The target is ribosomal-protein-S5p-alanine acetyltransferase from Streptococcus.

Target sequence: MNLWTNLAAFSFIEMEHLFLRPIIFEDAEALYKIASNPENTEFIFPTESSLQGSEYLIANYFMKNPLGIWAICDKETNEMIGSIKFERMDEIKKEAELGYFLRKDYWGQGLMTEIVRELVFLSFTKFGFKRLSIVTHAENIASQKVAQKAGFKLFRQFKGSDRYTRRMRDYIEYRYERGDFNE

Starting minibinder sequence: SRISEEFAERAKRAARALIERKRASGGELSSAEVREKIALKISLRALYSHGKLSKEEFESFMSALN

Predicted structure:
């Protein structure tokens, strides 16, 4: 099966305390709870002041191209508490970049590390990628720790323009090569 | 992919509870309950596709949730 068929086949992923599913438009309120908190949005996207802004994000940045994007859901509440996605997929080079966020009250429990490890496993065993990357702001210590704990290696640090603020920021790229992966 | 029996039973319980609340309210759902319904439909579809829910059970849940 090709990349797209495999992504569709794994659109639902059960984990110990969480499950991953496709994002639905009705997730806009859950996203708003996350997006309206500046501590959650500092390194991801602009803080949202309205539900309508979150509806726009859901439709245009998540649902428009849904394969390779998951809502992260709490098994107890069934509520979306974050998302993980392939920001960029290169089907020819077999490379992908992971991006993710988690609602702040779920931080510090190792949850994102477990989710990233699951996507690394699927990426190398089902999706056919040869390399994964995580690019994060140098100030985003939490995301860096997730990448390190999930087995990614520091590749480079570079300066770039922040997509939303247009300020020059320091970024760190972490990489995980398929050749270093042990099933 | 595999879905655990525990998750399957929890999802079915949540669906039954929402159906009961819908009936008790005369068929009306709050905005929060509409979100819950749509999310549960995703879980139920996953259960069906992974062999944790029969076609008859799936159709019954989908019909009752509407």
């Amino acid at each position: 099966m090709n990349l797209w068929t495999n992504l569709a086949a794994f659109s639902f992923i059960e984990m110990e305390h969480l499950f991953l599913r496709p994002i639905i438009f009705e997730d806009a309120e859950a996203l708003y709870k996350i997006a309206s908190n500046p501590e959650n949005t500092e390194f991801i996207f602009p803080t949202e002041s309205s539900l309508q802004g979150s509806e726009y994000l859901i439709a245009n940045y998540f649902m428009k191209n849904p394969l390779g994007i998951w809502a992260i859901c709490d098994k107890e509440t069934n509520e979306m508490i974050g998302s993980i996605k392939f920001e960029r997929m290169d089907e020819i080079k077999k490379e992908a970049e992971l991006g993710y966020f988690l609602r702040k009250d779920y931080w510090g429990q190792g949850l994102m590390t477990e989710i990233v490890r699951e996507l690394v496993f699927l990426s190398f065993t089902k999706f056919g990628f040869k390399r994964l990357s995580i690019v994060t702001h140098a100030e985003n210590i939490a995301s860096q720790k997730v990448a390190q704990k999930a087995g990614f290696k520091l590749f480079r640090q570079f300066k770039g323009s922040d997509r939303y603020t247009r300020r020059m920021r320091d970024y760190i790229e972490y990489r995980y090569e398929r050749g270093d992966f042990n099933e | 992919s595999r879905i655990s029996e525990e998750f399957a039973e929890r999802a079915k319980r949540a669906a039954r509870a929402l159906i009961e609340r819908k009936r008790a309210s005369g068929g009306e759902l709050s905005s929060a309950e509409v979100r819950e319904k749509i999310a549960l439909k995703i879980s139920l579809r996953a259960l069906y596709s992974h062999g944790k829910l029969s076609k008859e059970e799936f159709e019954s849940f989908m019909s009752a949730l509407n």

Every structure and outcome here is a computational prediction, with no experiment to confirm it.

## Ile38 to Ala

In the binder's second helix, Ile38 rests against the target's Ile24 and Glu26. What happens if we change isoleucine 38 to alanine?

Prediction: The substitution is very helpful, and this mutant becomes the parent sequence for the next substitutions. Ala38 still meets Glu26 but no longer reaches Ile24. A small, helix-friendly side chain may let the helix sit more comfortably on the target.

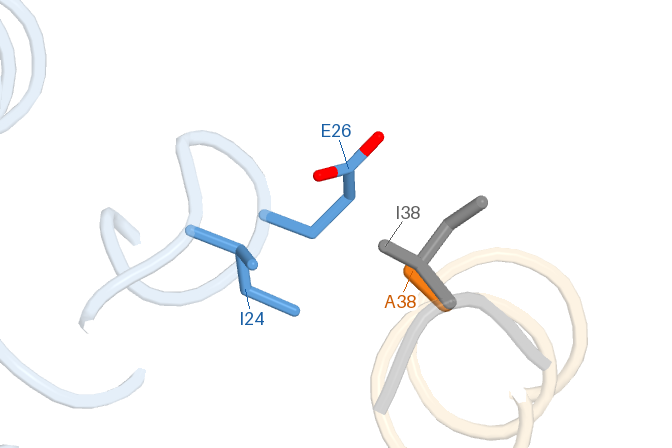
Isoleucine 38 to alanine, with the old side chain in gray, the new one in orange, and target residues Ile24 and Glu26 in blue. The close-ups each come from a single predicted structure, whose polar contacts are dashed; the description keeps to bonds found in a majority of the models.

## Ile3 to His

Ile3, in the binder's opening loop, leans on the target's Phe12. How does isoleucine 3 to histidine fare?

Prediction: It is very harmful, so the parent sequence stands. The binder shifts, and His3 touches target Phe10 and Ile13 while hydrogen bonding to the backbone of target Glu14. Binder Arg10 gains a salt bridge to Glu14, but binder Ser4 loses its hydrogen bonds there. The new contacts apparently cannot replace the hydrophobic fit against Phe12.

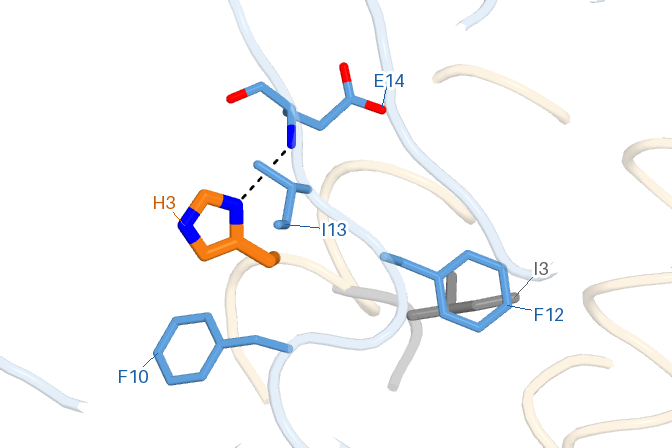
Isoleucine 3 to histidine near target Phe10, Phe12, Ile13 and Glu14, with the old binder laid onto the new pose.

## Ile3 to Glu

What about isoleucine 3 to glutamate, at that same contact with target Phe12?

Prediction: This mutant is very harmful and is dropped. It has no reliable modelled placement, so its contacts are unknown. A charged carboxylate is probably a poor substitute for a hydrocarbon beside an aromatic ring.

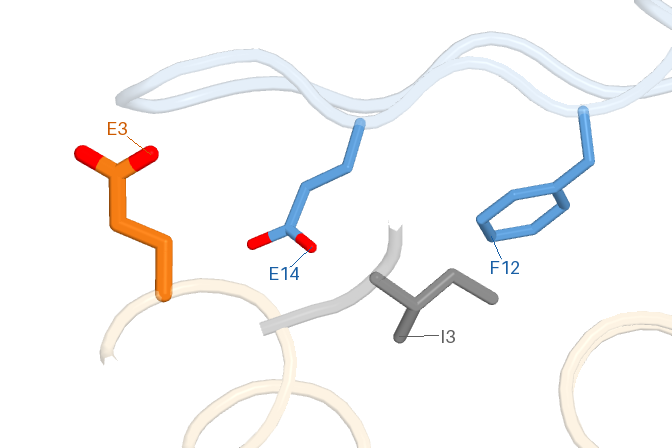
Isoleucine 3 to glutamate, overlaid on the parent's pose near target Phe12 and Glu14.

## Phe7 to Gln

From the binder's first helix, Phe7 nestles among the target's Phe12, Glu14, Phe19 and Lys75. What does phenylalanine 7 to glutamine do?

Prediction: The change is very harmful, leaving the binder's position uncertain, and Phe7 stays. A flexible, polar amide likely cannot supply the broad nonpolar surface that the ring offers the target's phenylalanines.

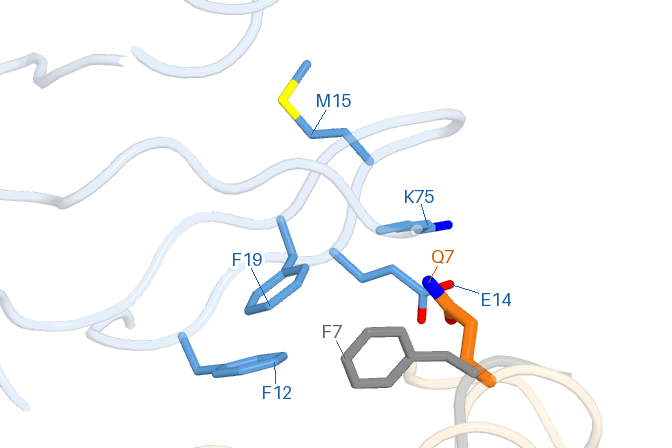
Phenylalanine 7 to glutamine, overlaid on the parent's pose among target Phe12, Glu14, Met15, Phe19 and Lys75.

## Arg2 to Val

Arg2, in the binder's opening loop, only grazes target Glu14. What is the effect of arginine 2 to valine?

Prediction: It is harmless, leaving the design about level, and is not carried forward. Val2 also just brushes Glu14, which suggests that neither side chain contributes much.

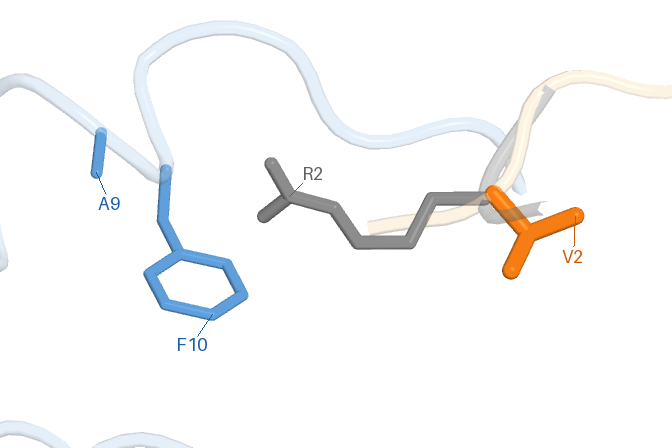
Arginine 2 to valine, shown with target Ala9 and Phe10.

## Ile42 to Val

Ile42, on the binder's second helix, lies against the target's Arg21 and Ile24. How does isoleucine 42 to valine turn out?

Prediction: This one is helpful, and Val42 joins Ala38 in the parent sequence. Valine keeps the contact with Arg21 and gives up Ile24. As at position 38, one turn away, less bulk may ease the fit.

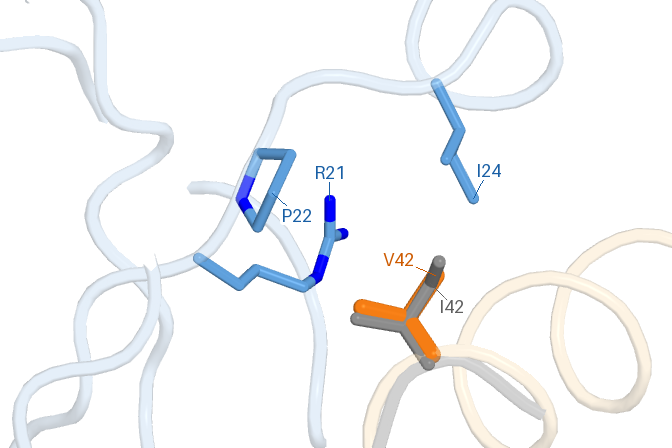
Isoleucine 42 to valine beside target Arg21, Pro22 and Ile24.

## Ala38 to Val

The binder's Ala38 touches target Glu26. What if we change alanine 38 to valine?

Prediction: Valine is harmful, so alanine remains. Val38 reaches target Ile24 as well as Glu26, as isoleucine does. Both branched residues lose to alanine, perhaps because they crowd this spot or suit a helix less well.

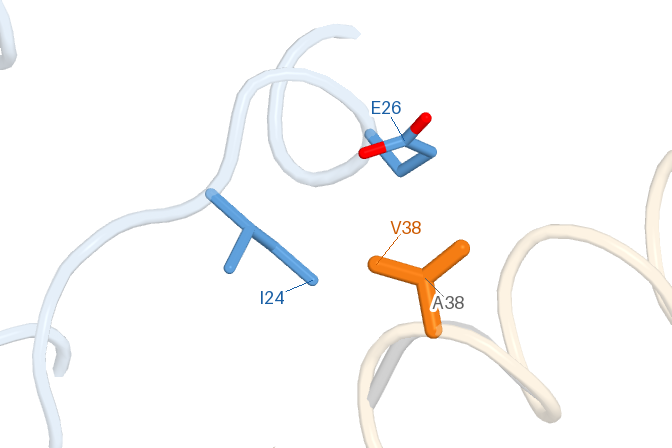
Alanine 38 to valine beside target Ile24 and Glu26.

## Ala46 to Trp

Farther along the binder's second helix, Ala46 meets target Phe12. What comes of alanine 46 to tryptophan?

Prediction: The substitution is very harmful and is left behind. Trp46 touches Phe12, as does binder Val42 now, but binder Ile3 loses that contact, and binder Arg2 parts from target Ala9 and Phe10. The large ring seems to displace the opening loop.

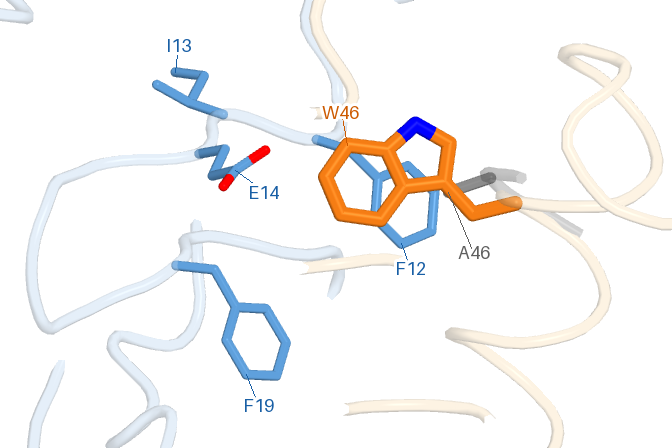
Alanine 46 to tryptophan with target Phe12, Ile13, Glu14 and Phe19.

## Val42 to Trp

Binder Val42 sits against Arg21, on a target strand. How does the design respond to valine 42 to tryptophan?

Prediction: Tryptophan is very harmful here, and Val42 is kept. Trp42 contacts target Arg21 and Pro22. Binder Arg35 gains a salt bridge to target Glu29 but leaves Glu26, while binder Arg2 loses target Ala9 and Phe10. The bulk probably disturbs how the binder sits, consistent with valine being preferred to isoleucine.

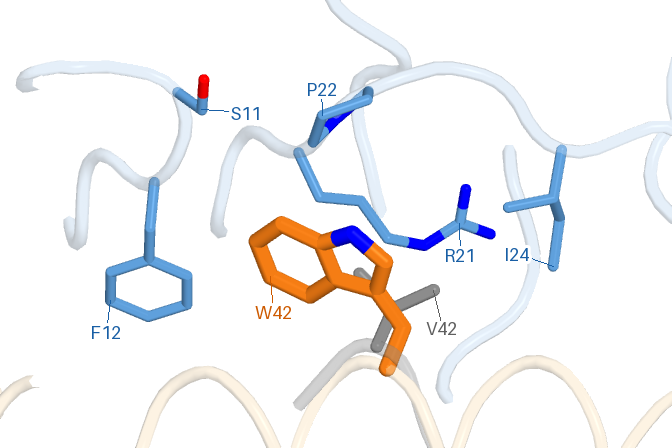
Valine 42 to tryptophan with target Ser11, Phe12, Arg21, Pro22 and Ile24.

## Arg10 to Tyr

In the current parent, Arg10 of the binder's first helix makes only glancing contact with target Lys75 and Glu76. What does arginine 10 to tyrosine bring?

Prediction: It is very harmful, giving no dependable pose, and Arg10 stays. Such light contacts do not explain the loss. However, Arg10 forms a salt bridge with Glu76 in the starting design, so its charge may matter.

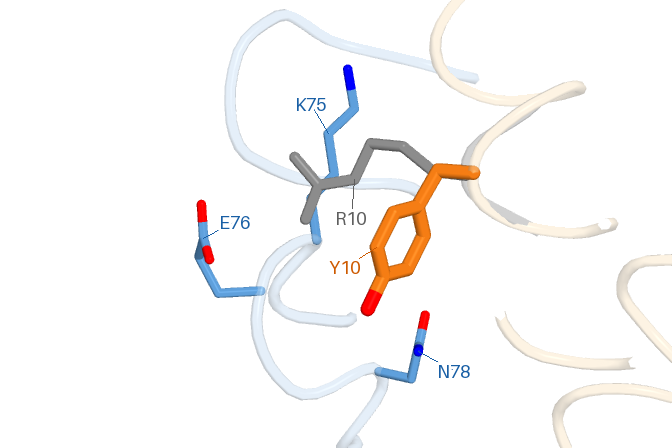
Arginine 10 to tyrosine, overlaid on the parent's pose near target Lys75, Glu76 and Asn78.

## Ala46 to Tyr

Back where binder Ala46 touches target Phe12, what happens with alanine 46 to tyrosine?

Prediction: This too is very harmful, and the parent sequence is unchanged. Tyr46 presses against Phe12 and hydrogen bonds to its backbone. Yet binder Ile3 again loses Phe12, and binder Arg2 loses its hydrogen bond to target Ala9. Both large rings appear to compete with Ile3 for the same surface.

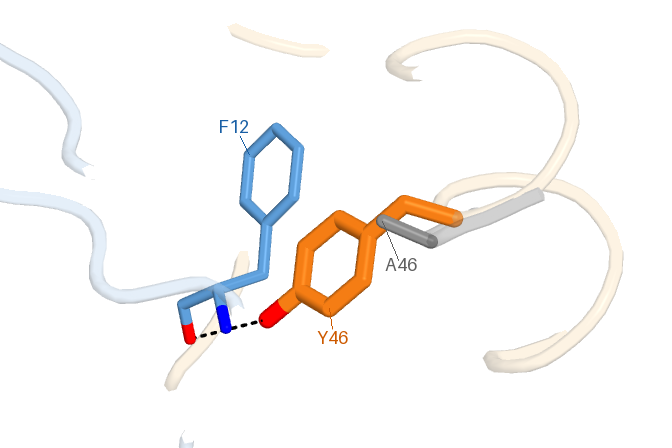
Alanine 46 to tyrosine beside target Phe12.

## Phe7 to Leu

Binder Phe7 still lies among target Phe12, Glu14, Phe19 and Lys75. How does phenylalanine 7 to leucine compare?

Prediction: Leucine is very harmful and is not adopted. The binder cannot be placed with confidence. Since leucine is nonpolar, hydrophobicity alone seems insufficient, and the site probably needs the ring's size and flat shape.

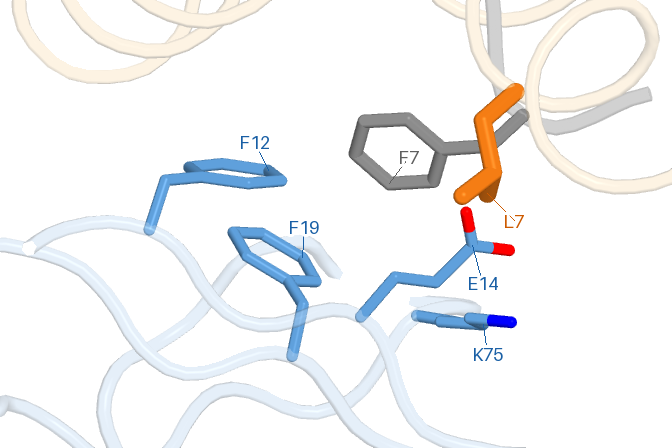
Phenylalanine 7 to leucine, overlaid on the parent's pose among target Phe12, Glu14, Phe19 and Lys75.

## Ile3 to Glu, with Val42

Binder Ile3 continues to touch target Phe12. What does isoleucine 3 to glutamate do now that the parent sequence carries Val42?

Prediction: Once more it is very harmful, with no trustworthy pose, so Ile3 is retained. The repeat supports a need for a nonpolar side chain here.

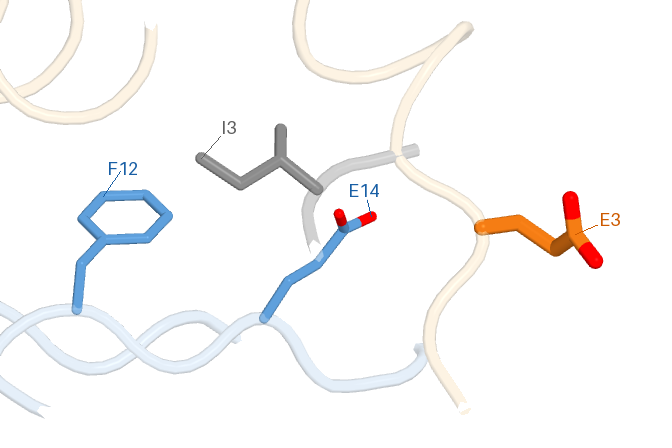
Isoleucine 3 to glutamate, overlaid on the Val42 parent's pose near target Phe12 and Glu14.

## Arg35 to His

Arg35, in the binder's second helix, lies along Glu26 and Glu29 in a helical part of the target. What follows from arginine 35 to histidine?

Prediction: The swap is very harmful, and arginine stays. His35 keeps Glu26 but loses Glu29. Shorter and mostly uncharged, histidine is likely a poorer match for this acidic patch.

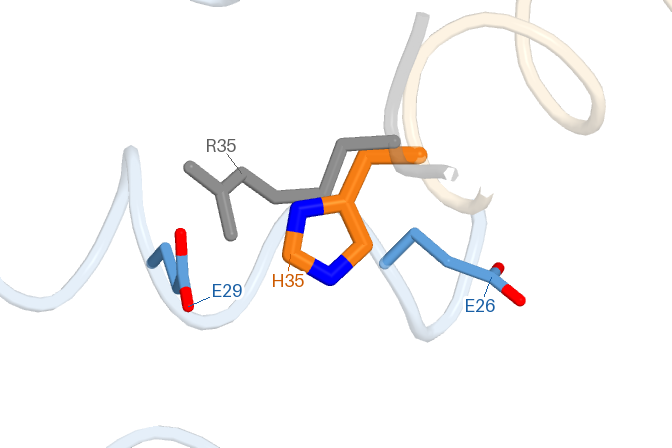
Arginine 35 to histidine beside target Glu26 and Glu29.

## Ala39 to Arg

Ala39, also in the binder's second helix, scarcely reaches the target's Arg21, Ile24 and Asn78. What if we change alanine 39 to arginine?

Prediction: The substitution is helpful and enters the parent sequence. Arg39 hydrogen bonds to the backbone of Asn78. Binder Val42 gains contact with Ile24, though binder Arg2 loses its hydrogen bond to target Ala9. Arginine's length plausibly helps by spanning the gap to a target loop.

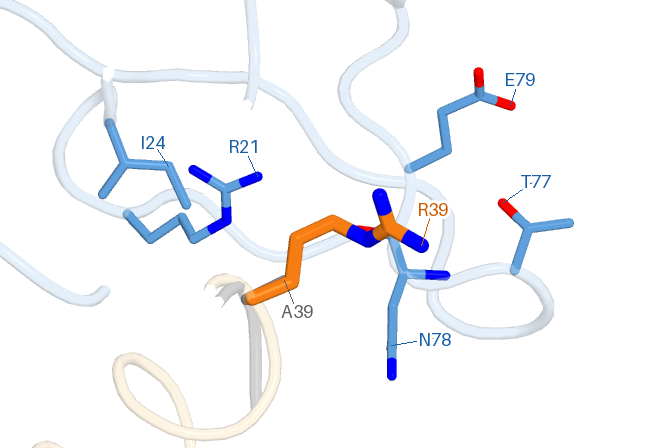
Alanine 39 to arginine with target Arg21, Ile24, Thr77, Asn78 and Glu79.

## What this target wants

The best design combines isoleucine 38 to alanine, alanine 39 to arginine and isoleucine 42 to valine, which together are predicted to be very helpful relative to the start.

Final sequence: SRISEEFAERAKRAARALIERKRASGGELSSAEVREKARLKVSLRALYSHGKLSKEEFESFMSALN

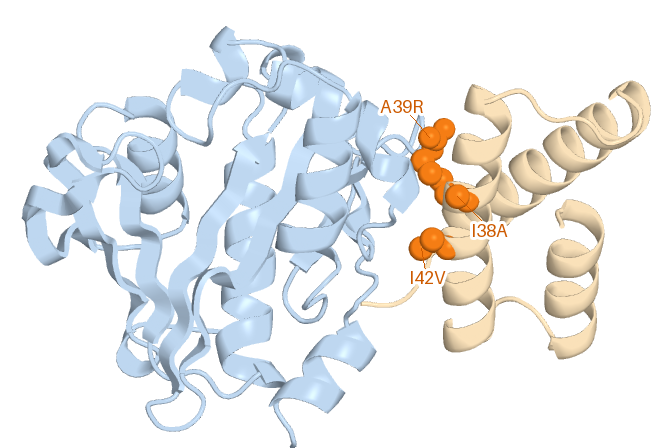
The final complex, with the target in pale blue, the binder in pale orange and the side chains that differ from the start as orange spheres.

Around the target's Phe12, the predictions favor a nonpolar set of binder residues: isoleucine at 3, phenylalanine at 7 and a small alanine at 46. Nearby, binder Ser4 hydrogen bonds to target Glu14, though no mutant tests it, and binder position 2 tolerates valine.

They also favor arginine at binder positions 10, 35 and 39. In the final model, Arg10 and Arg35 form salt bridges with target Glu76 and Glu29, respectively, while Arg39 reaches the backbone of target Asn78.

Near target Ile24, the preference is for compact binder side chains, alanine at 38 and valine at 42. The changes to avoid are polar residues at 3, losing the ring at 7, trading arginine for a ring at 10 or 35, and large aromatics at 42 or 46, where a new local contact can come at the cost of others across the interface.